# Fitting a helical minibinder to a helix-turn-helix protein

The surface this binder covered was mostly helical: a patch of leucines, isoleucines and alanines, with a tyrosine at one side and charged residues around the rim. It belonged to our target, a helix-turn-helix protein from Micromonosporaceae.

The target sequence: MSGNLPTPYAELADIIASLPLLLREARRTRRLSLRAAAKELGMSFSTVSRIEAGDDCALSNAIAVLRWLDRMPIGGAS

The starting binder, 78 residues long: MSEKEALEFEKRLKAAYRELRKKGELPKKTERKAYRIYREFKESLPKDPKERAKKLKEFAEGLSLAKRLAKRRRKLLS

Predicted complex (target, then binder):
Amino acid sequence: MSGNLPTPYAELADIIASLPLLLREARRTRRLSLRAAAKELGMSFSTVSRIEAGDDCALSNAIAVLRWLDRMPIGGAS
Amino acid sequence: MSEKEALEFEKRLKAAYRELRKKGELPKKTERKAYRIYREFKESLPKDPKERAKKLKEFAEGLSLAKRLAKRRRKLLS
């Protein structure tokens, strides 16, 4: 399933499965605690912690994390 | 996004989901998540055309983010 995902739903599901790793790596790179990241995301500490732990999250929360990852790019906006 | 463009986008999403189901090329976990995302989003769509177009626009933005982050995921995780 490398880069040949046939649908927008599959692409979203695939990246959402990676959210724990992406969020953890972004916090490390940006040198943010979970609390600091939660403040930037506009989410509770527990909500961000659960997302980073790999718990299921609402679609709206997942999209908010994706926006946060993209808003402060890691390794370039290009 | 106009209401007309939103309607066309919604039709494309339905077609993309049907194609996903037909091909069966995704890992089963990702396929289940894609199906769940489709159901969650479809059930969240309001009947009012203006509100529906707003929701479809938000979803389209999320998909653009997912596509960008999938390309960057390889860089972030490798």
């Amino acid at each position: 399933m490398s880069g040949n995902l046939p649908t927008p739903y599959a692409e979203l599901a695939d990246i959402i499965a990676s959210l724990p790793l992406l969020l953890r790596e972004a916090r490390r790179t940006r040198r943010l605690s979970l609390r600091a990241a939660a403040k930037e995301l506009g989410m509770s500490f527990s909500t961000v912690s659960r997302i980073e732990a790999g718990d299921d999250c609402a679609l709206s929360n997942a999209i908010a994390v994706l926006r946060w990852l993209d808003r402060m790019p890691i390794g370039g906006a290009s | 996004m106009s209401e007309k463009e939103a309607l066309e986008f919604e039709k494309r999403l339905k077609a993309a989901y049907r194609e996903l189901r037909k091909k069966g090329e995704l890992p089963k976990k990702t396929e289940r998540k894609a199906y769940r995302i489709y159901r969650e989003f479809k059930e969240s769509l309001p009947k009012d055309p203006k509100e529906r177009a707003k929701k479809l626009k938000e979803f389209a933005e999320g998909l653009s983010l997912a596509k960008r982050l999938a390309k960057r995921r390889r860089k972030l995780l490798s």

All structures and binding changes here came from computer prediction, and none was measured at the bench.

Binder helix 1 lay against target Thr7, Pro8 and Tyr9. Helix 2 reached from target Ala13 to Leu59, and helix 3 covered target Leu12, Ile15 and Leu66. Each trial edited the best design so far, which we will call the incumbent, and was judged against it.

## Along the target's first helix

Trial 1 combined leucine 26 to glutamate with phenylalanine 59 to tyrosine, and the predicted effect was negative. The binder's loop residue Leu26 had rested on target Ala10, and Phe59, in helix 3, on target Tyr9, Leu12 and Leu59. Added polarity may have suited these greasy contacts poorly, but the variant could not be placed reliably, and neither edit was tested alone.

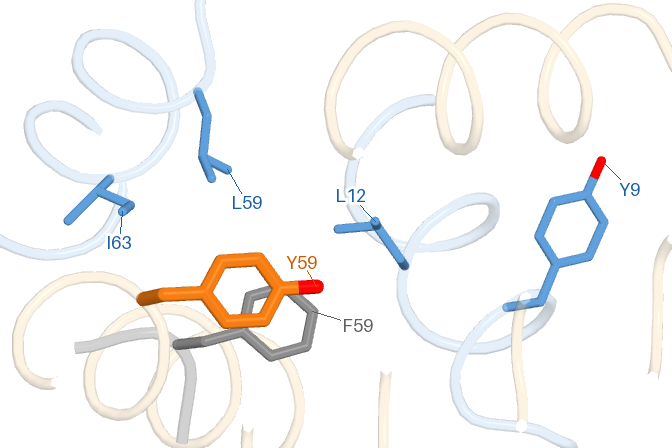
Phenylalanine 59 to tyrosine, with the old side chain gray, the new one orange, and target Tyr9, Leu12, Leu59 and Ile63 blue. In every panel, a dashed line is a polar contact in that particular model; the text goes by what most predictions agree on, which may be fewer bonds.

In trial 2, lysine 67 to asparagine, predicted affinity decreased. This helix 3 lysine had lain against target Glu11. No dependable complex emerged, so we can only infer that a short, neutral amide was a poorer neighbor for that acid.

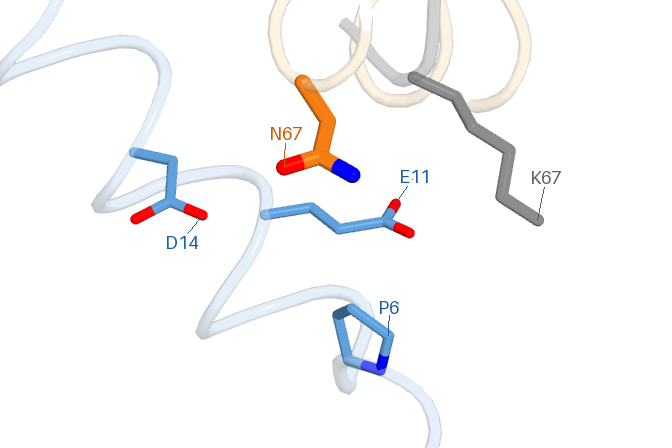
Lysine 67 to asparagine, with target Pro6, Glu11 and Asp14.

Trial 3 changed arginine 73 to lysine in helix 3, leaving predicted affinity essentially unchanged. Lysine kept the salt bridge to target Asp14, the hydrogen bond to Ser18 and the contact with Leu22, while giving up target Ile15 and the Asp14 backbone. Either long, positive side chain apparently served, and the starting design remained the incumbent.

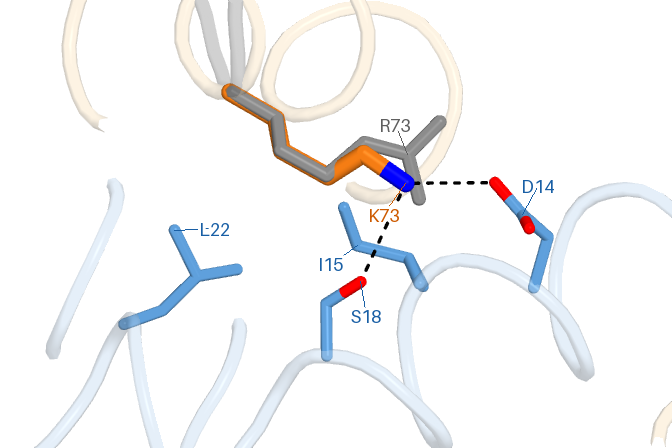
Arginine 73 to lysine, with target Asp14, Ile15, Ser18 and Leu22.

Trial 4 paired threonine 30 to valine with lysine 33 to alanine, and the design was predicted to bind more tightly. Both helix 2 positions kept their contact with target Ala13, while Val30 added target Asp14 and Ala33 added target Ala17. Nearby, binder Ile37 traded target Leu59 for Ile16. Compact, nonpolar side chains plausibly suited this alanine-rich face, though the credit could not be divided. Both edits were carried forward.

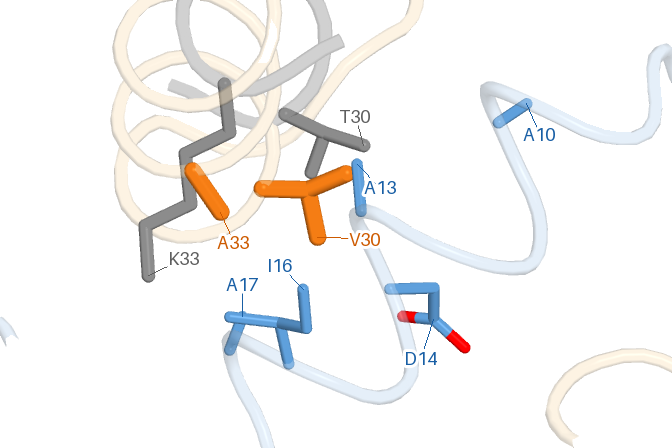
Threonine 30 to valine and lysine 33 to alanine, with target Ala10, Ala13, Asp14, Ile16 and Ala17.

Trial 5, leucine 20 to arginine with leucine 77 to histidine, was computed to be strongly unfavorable. Binder Leu20 in helix 1 had covered target Tyr9 and Ala10, and Leu77, at the end of helix 3, had met target Leu21. Either polar replacement could have spoiled a hydrophobic contact, but there was no trustworthy structure to check.

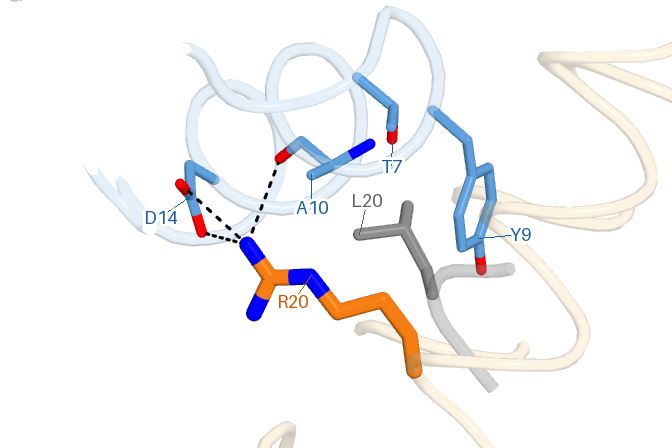
Leucine 20 to arginine, with target Thr7, Tyr9, Ala10 and Asp14.

## The central patch and its rim

With glycine 62 to lysine in trial 6, predicted affinity decreased sharply. This helix 3 glycine had only grazed target Leu12, Ile63 and Leu66. The variant found no convincing placement, perhaps because a long, charged side chain could not fit among those nonpolar residues.

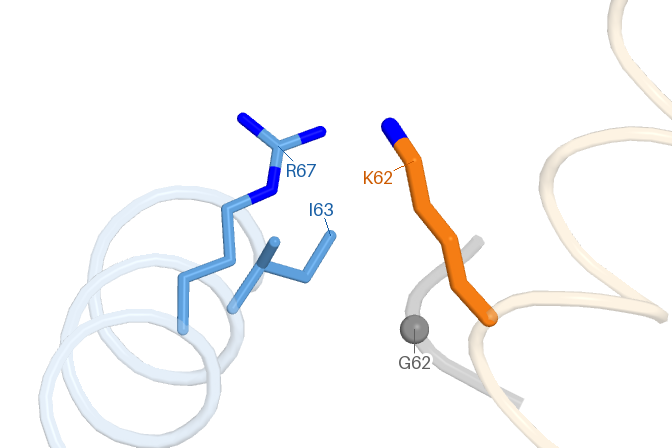
Glycine 62 to lysine, with target Ile63 and Arg67.

Trial 7 changed glutamate 58 to serine, making the design much less likely to bind, by the model. From helix 3, the glutamate had leaned on target Ser60 and Ile63. Serine lacks both its reach and its charge, and with the new arrangement uncertain, either loss might have mattered.

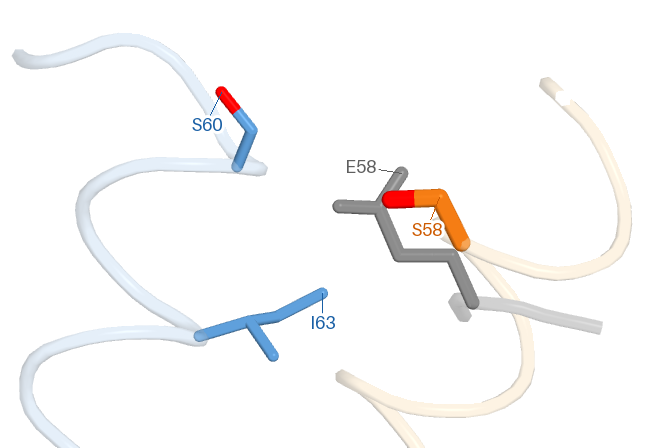
Glutamate 58 to serine, laid onto the earlier design's pose, with target Ser60 and Ile63.

Trial 8 brought alanine 70 to arginine and arginine 72 to glutamate into helix 3. The predicted effect was strongly negative. Binder Ala70 had brushed target Ile15, while Arg72 had formed a salt bridge with target Asp70 and hydrogen bonds to the target backbone at Asp70 and Met72. Crowding at the first site and charge repulsion at the second were both plausible, although the new contacts could not be established.

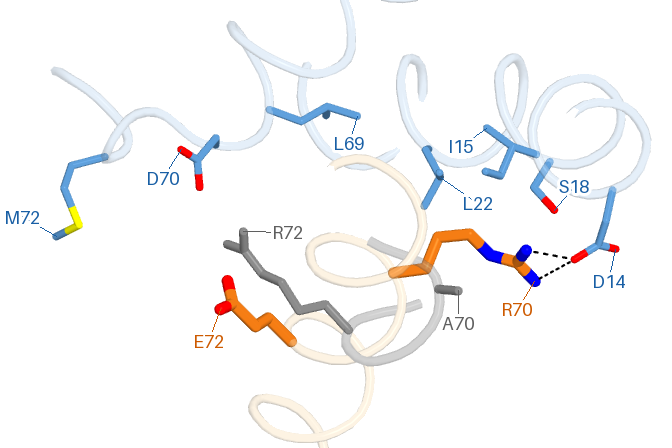
Arginine 72 to glutamate and alanine 70 to arginine, with target residues including Ile15, Asp70 and Met72.

In trial 9, glutamate 25 to aspartate and leucine 63 to methionine gave a design predicted to bind far more weakly. Binder Glu25, in a loop, had no lasting target partner, whereas Leu63 in helix 3 had pressed on target Pro8 and Leu12. That cast suspicion on the more flexible methionine, but no reliable structure or single edit confirmed it.

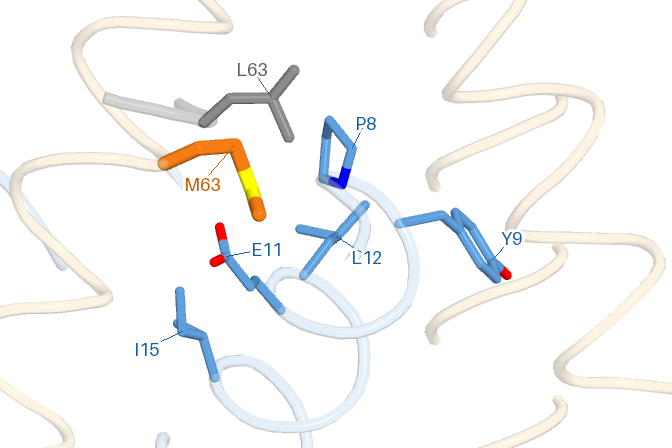
Leucine 63 to methionine, with target Pro8, Tyr9, Glu11, Leu12 and Ile15.

Trial 10 joined arginine 36 to alanine with glutamate 61 to phenylalanine, and predicted affinity fell steeply. Binder Arg36 in helix 2 had touched target Asp56, and Glu61 in helix 3 had formed a salt bridge with target Arg67. The complex was left unresolved, possibly because both edits removed a complementary charge.

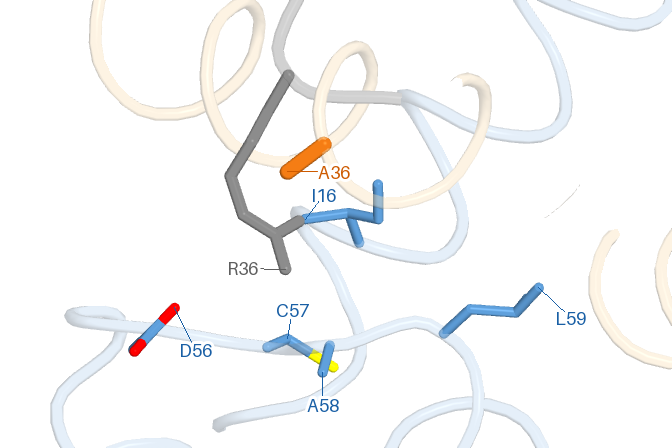
Arginine 36 to alanine, with target Ile16, Asp56, Cys57, Ala58 and Leu59.

Alanine 34 to serine, in trial 11, was computed to be highly unfavorable. This helix 2 alanine had made only glancing contact with target Ala13, and the variant could not be positioned with certainty. A hydroxyl can be costly to bury, but the contacts did not explain so large an effect.

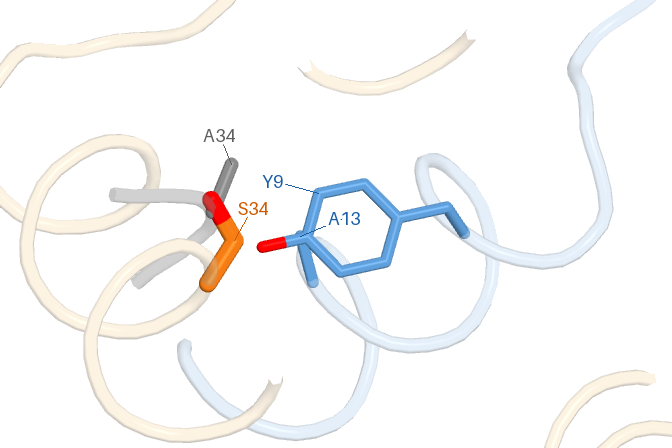
Alanine 34 to serine, with target Tyr9 and Ala13.

Trial 12 combined alanine 16 to glutamate with glycine 62 to alanine, and predicted affinity increased. In binder helix 1, Glu16 kept the contact with target Tyr9, added a hydrogen bond to its backbone and reached target Thr7. Binder Ala62 settled against target Ile63, suggesting room for a methyl group where lysine had fared badly; alanine also favors helices more than glycine does. Either edit could have contributed, and both entered the incumbent.

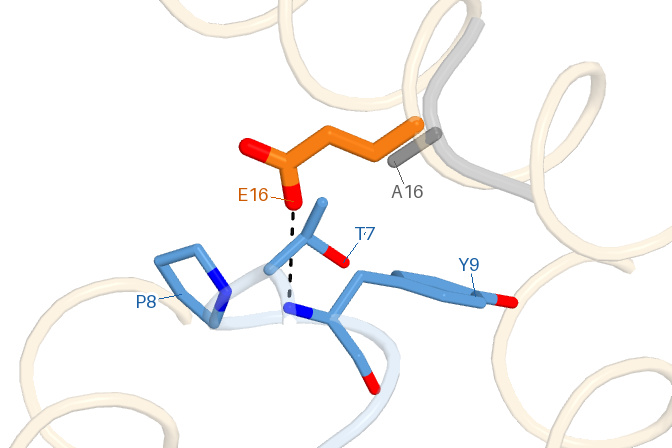
Alanine 16 to glutamate, with target Thr7, Pro8 and Tyr9.

Trial 13 changed leucine 65 to isoleucine, and the predicted effect was strongly positive. Before and after, this helix 3 position touched target Leu66, Arg67 and Asp70, so its partners alone did not explain the gain. Branching closer to the backbone may have adjusted how the helices sat. Binder Glu58 gained a salt bridge to target Arg67, Glu16 reached target Pro8, and Phe59 met target Tyr9, although some packing on target Leu12, Ala13 and Leu66 was lost. The edit was kept.

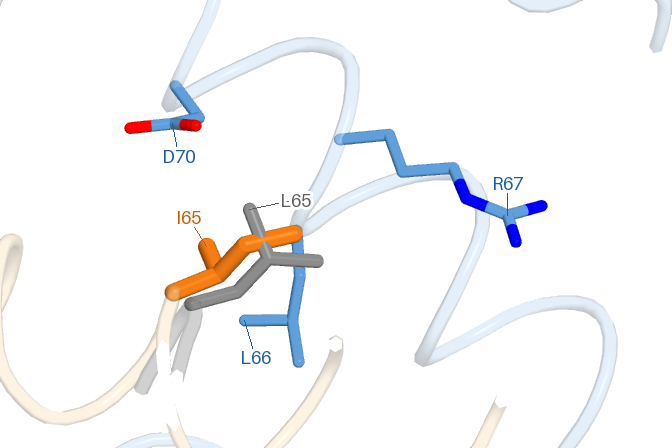
Leucine 65 to isoleucine, with target Leu66, Arg67 and Asp70.

## Around target Tyr9, Ile15 and Ser18

Trial 14, tyrosine 35 to serine with leucine 69 to proline, made binding much less likely, by the model. Binder Leu69 had nestled against Ile15 and Leu69 of the target; proline merely skimmed target Asp70, and the binder shifted. In helix 2, Ser35 made a backbone hydrogen bond to target Tyr9, which the old tyrosine had scarcely reached. Proline may have distorted helix 3, though its effect was not isolated.

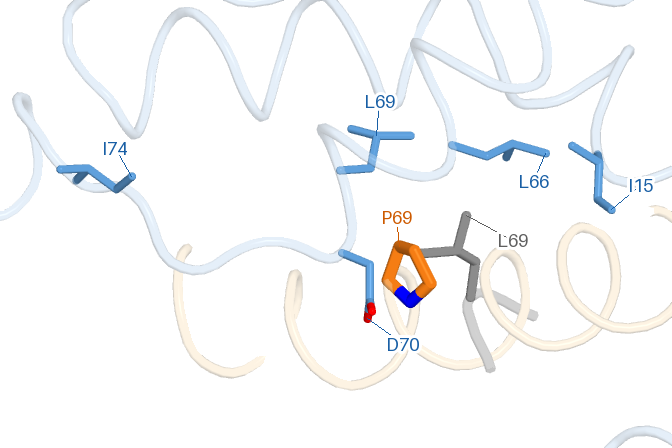
Binder leucine 69 to proline, with target Ile15, Leu66, Leu69, Asp70 and Ile74.

In trial 15, glutamate 16 to asparagine and leucine 20 to phenylalanine greatly decreased predicted affinity. The binder's shorter Asn16 lost the hydrogen bond to the target's Tyr9 backbone and hardly reached Thr7 and Pro8. Binder Phe20 kept target Ala10 but lost Tyr9. Together, the edits seemed to loosen helix 1 from that tyrosine.

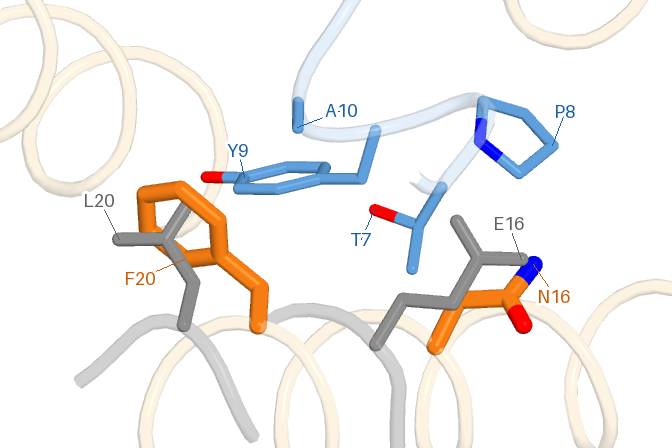
Glutamate 16 to asparagine and leucine 20 to phenylalanine, with target Thr7, Pro8, Tyr9 and Ala10.

Trial 16 paired tyrosine 17 to phenylalanine with leucine 69 to serine, and the design was predicted to bind much more weakly. Binder Tyr17, in helix 1, had lain against target Tyr9 and now lacked its hydroxyl. Serine was probably too small and polar to cover target Ile15 and Leu69, but no credible complex was available to show it.

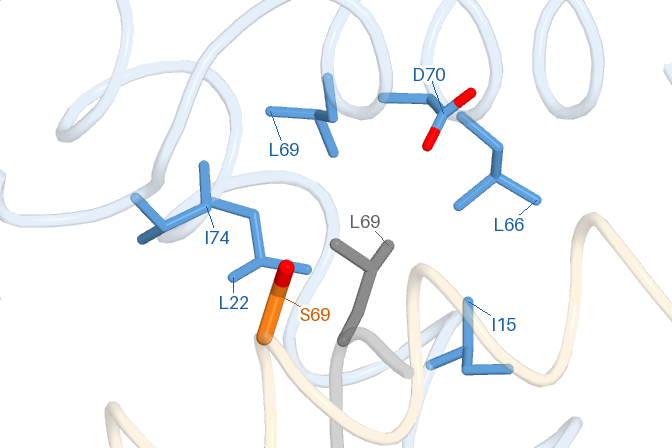
Binder leucine 69 to serine, with target residues including Ile15, Leu66 and Leu69.

Trial 17, lysine 29 to tryptophan with arginine 73 to isoleucine, was computed to be very unfavorable. In binder helix 2, Trp29 still touched target Ala17 but lost the lysine's hydrogen bond to its backbone. Binder Ile73 met target Leu22, where arginine had bonded to target Ser18. Hydrophobic contact appeared a poor substitute for these polar links.

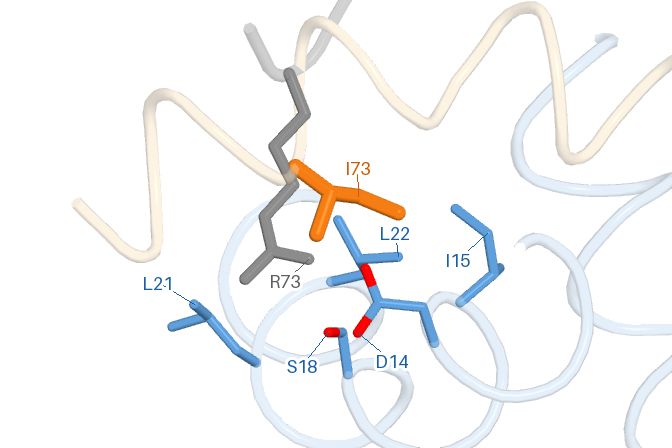
Arginine 73 to isoleucine, with target Asp14, Ile15, Ser18, Leu21 and Leu22.

For trial 18, leucine 20 to isoleucine and tyrosine 38 to leucine, the predicted effect was large and negative. Binder Ile20 retained target Tyr9 and Ala10. In helix 2, however, Leu38 nearly lost target Tyr9, which Tyr38 had held through packing and a backbone hydrogen bond. Binder Glu16 also switched its hydrogen bond from target Tyr9 to Thr7. The contacts pointed toward position 38 without clearing position 20.

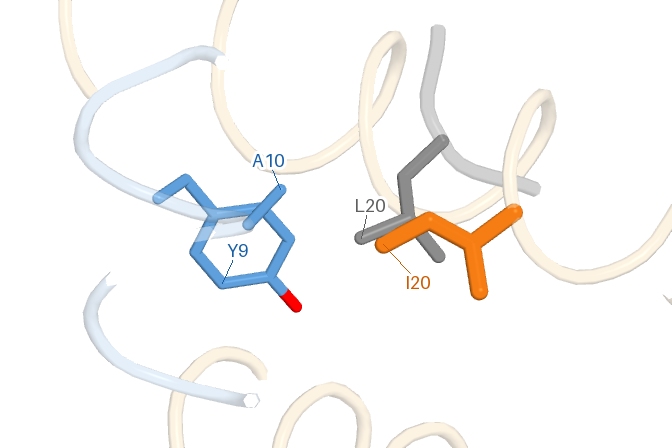
Leucine 20 to isoleucine, with target Tyr9 and Ala10.

Trial 19 combined tyrosine 38 to leucine with arginine 73 to asparagine, and predicted affinity decreased sharply. Binder Leu38 again made little contact with target Tyr9, and Glu16 again lost its bond to that backbone. The repetition suggested that the binder's aromatic ring helped organize this corner. Binder Asn73 also gave up the bond to target Ser18 for contact with Leu22, so it may have shared the blame.

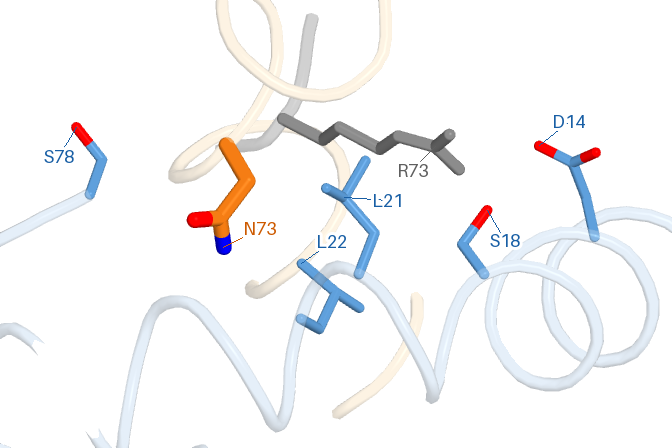
Arginine 73 to asparagine, with target residues including Asp14, Ser18, Leu21 and Leu22.

## The whole interface

The best design overall was the incumbent from trial 13, predicted to bind far more tightly than the start. It carried alanine 16 to glutamate, threonine 30 to valine, lysine 33 to alanine, glycine 62 to alanine and leucine 65 to isoleucine.

Its sequence: MSEKEALEFEKRLKAEYRELRKKGELPKKVERAAYRIYREFKESLPKDPKERAKKLKEFAEALSIAKRLAKRRRKLLS

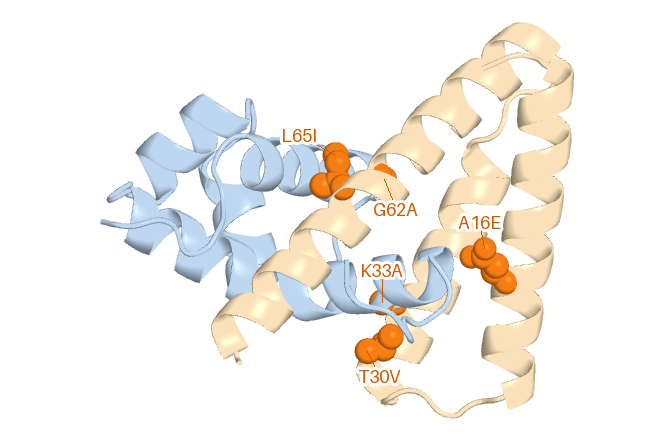
The final complex, with the target pale blue, the binder pale orange, and side chains that differ from the start as orange spheres.

So what did this target want? The predictions favored a binder that surrounded target Tyr9, using Glu16 to reach its backbone and Tyr17, Leu20, Tyr38 and Phe59 to pack against it. They favored compact, nonpolar side chains at binder positions 30, 33, 34 and 62, and leucines at 63 and 69. Isoleucine at 65 was the only gain traced to a single edit; many of the other preferences rested on paired edits.

Around the rim, the favored design matched charges: binder Glu58 and Glu61 faced target Arg67, binder Arg36 faced target Asp56, and binder Arg72 faced target Asp70. Long, positive side chains were preferred at binder positions 29, 67 and 73, with lysine about equal to arginine when tried at 73.

The predictions argued against serine at binder position 34 or 58 and lysine at 62. Less directly, they warned against proline in helix 3, polar replacements for packing leucines, and trading the rim's charged side chains for hydrophobic ones.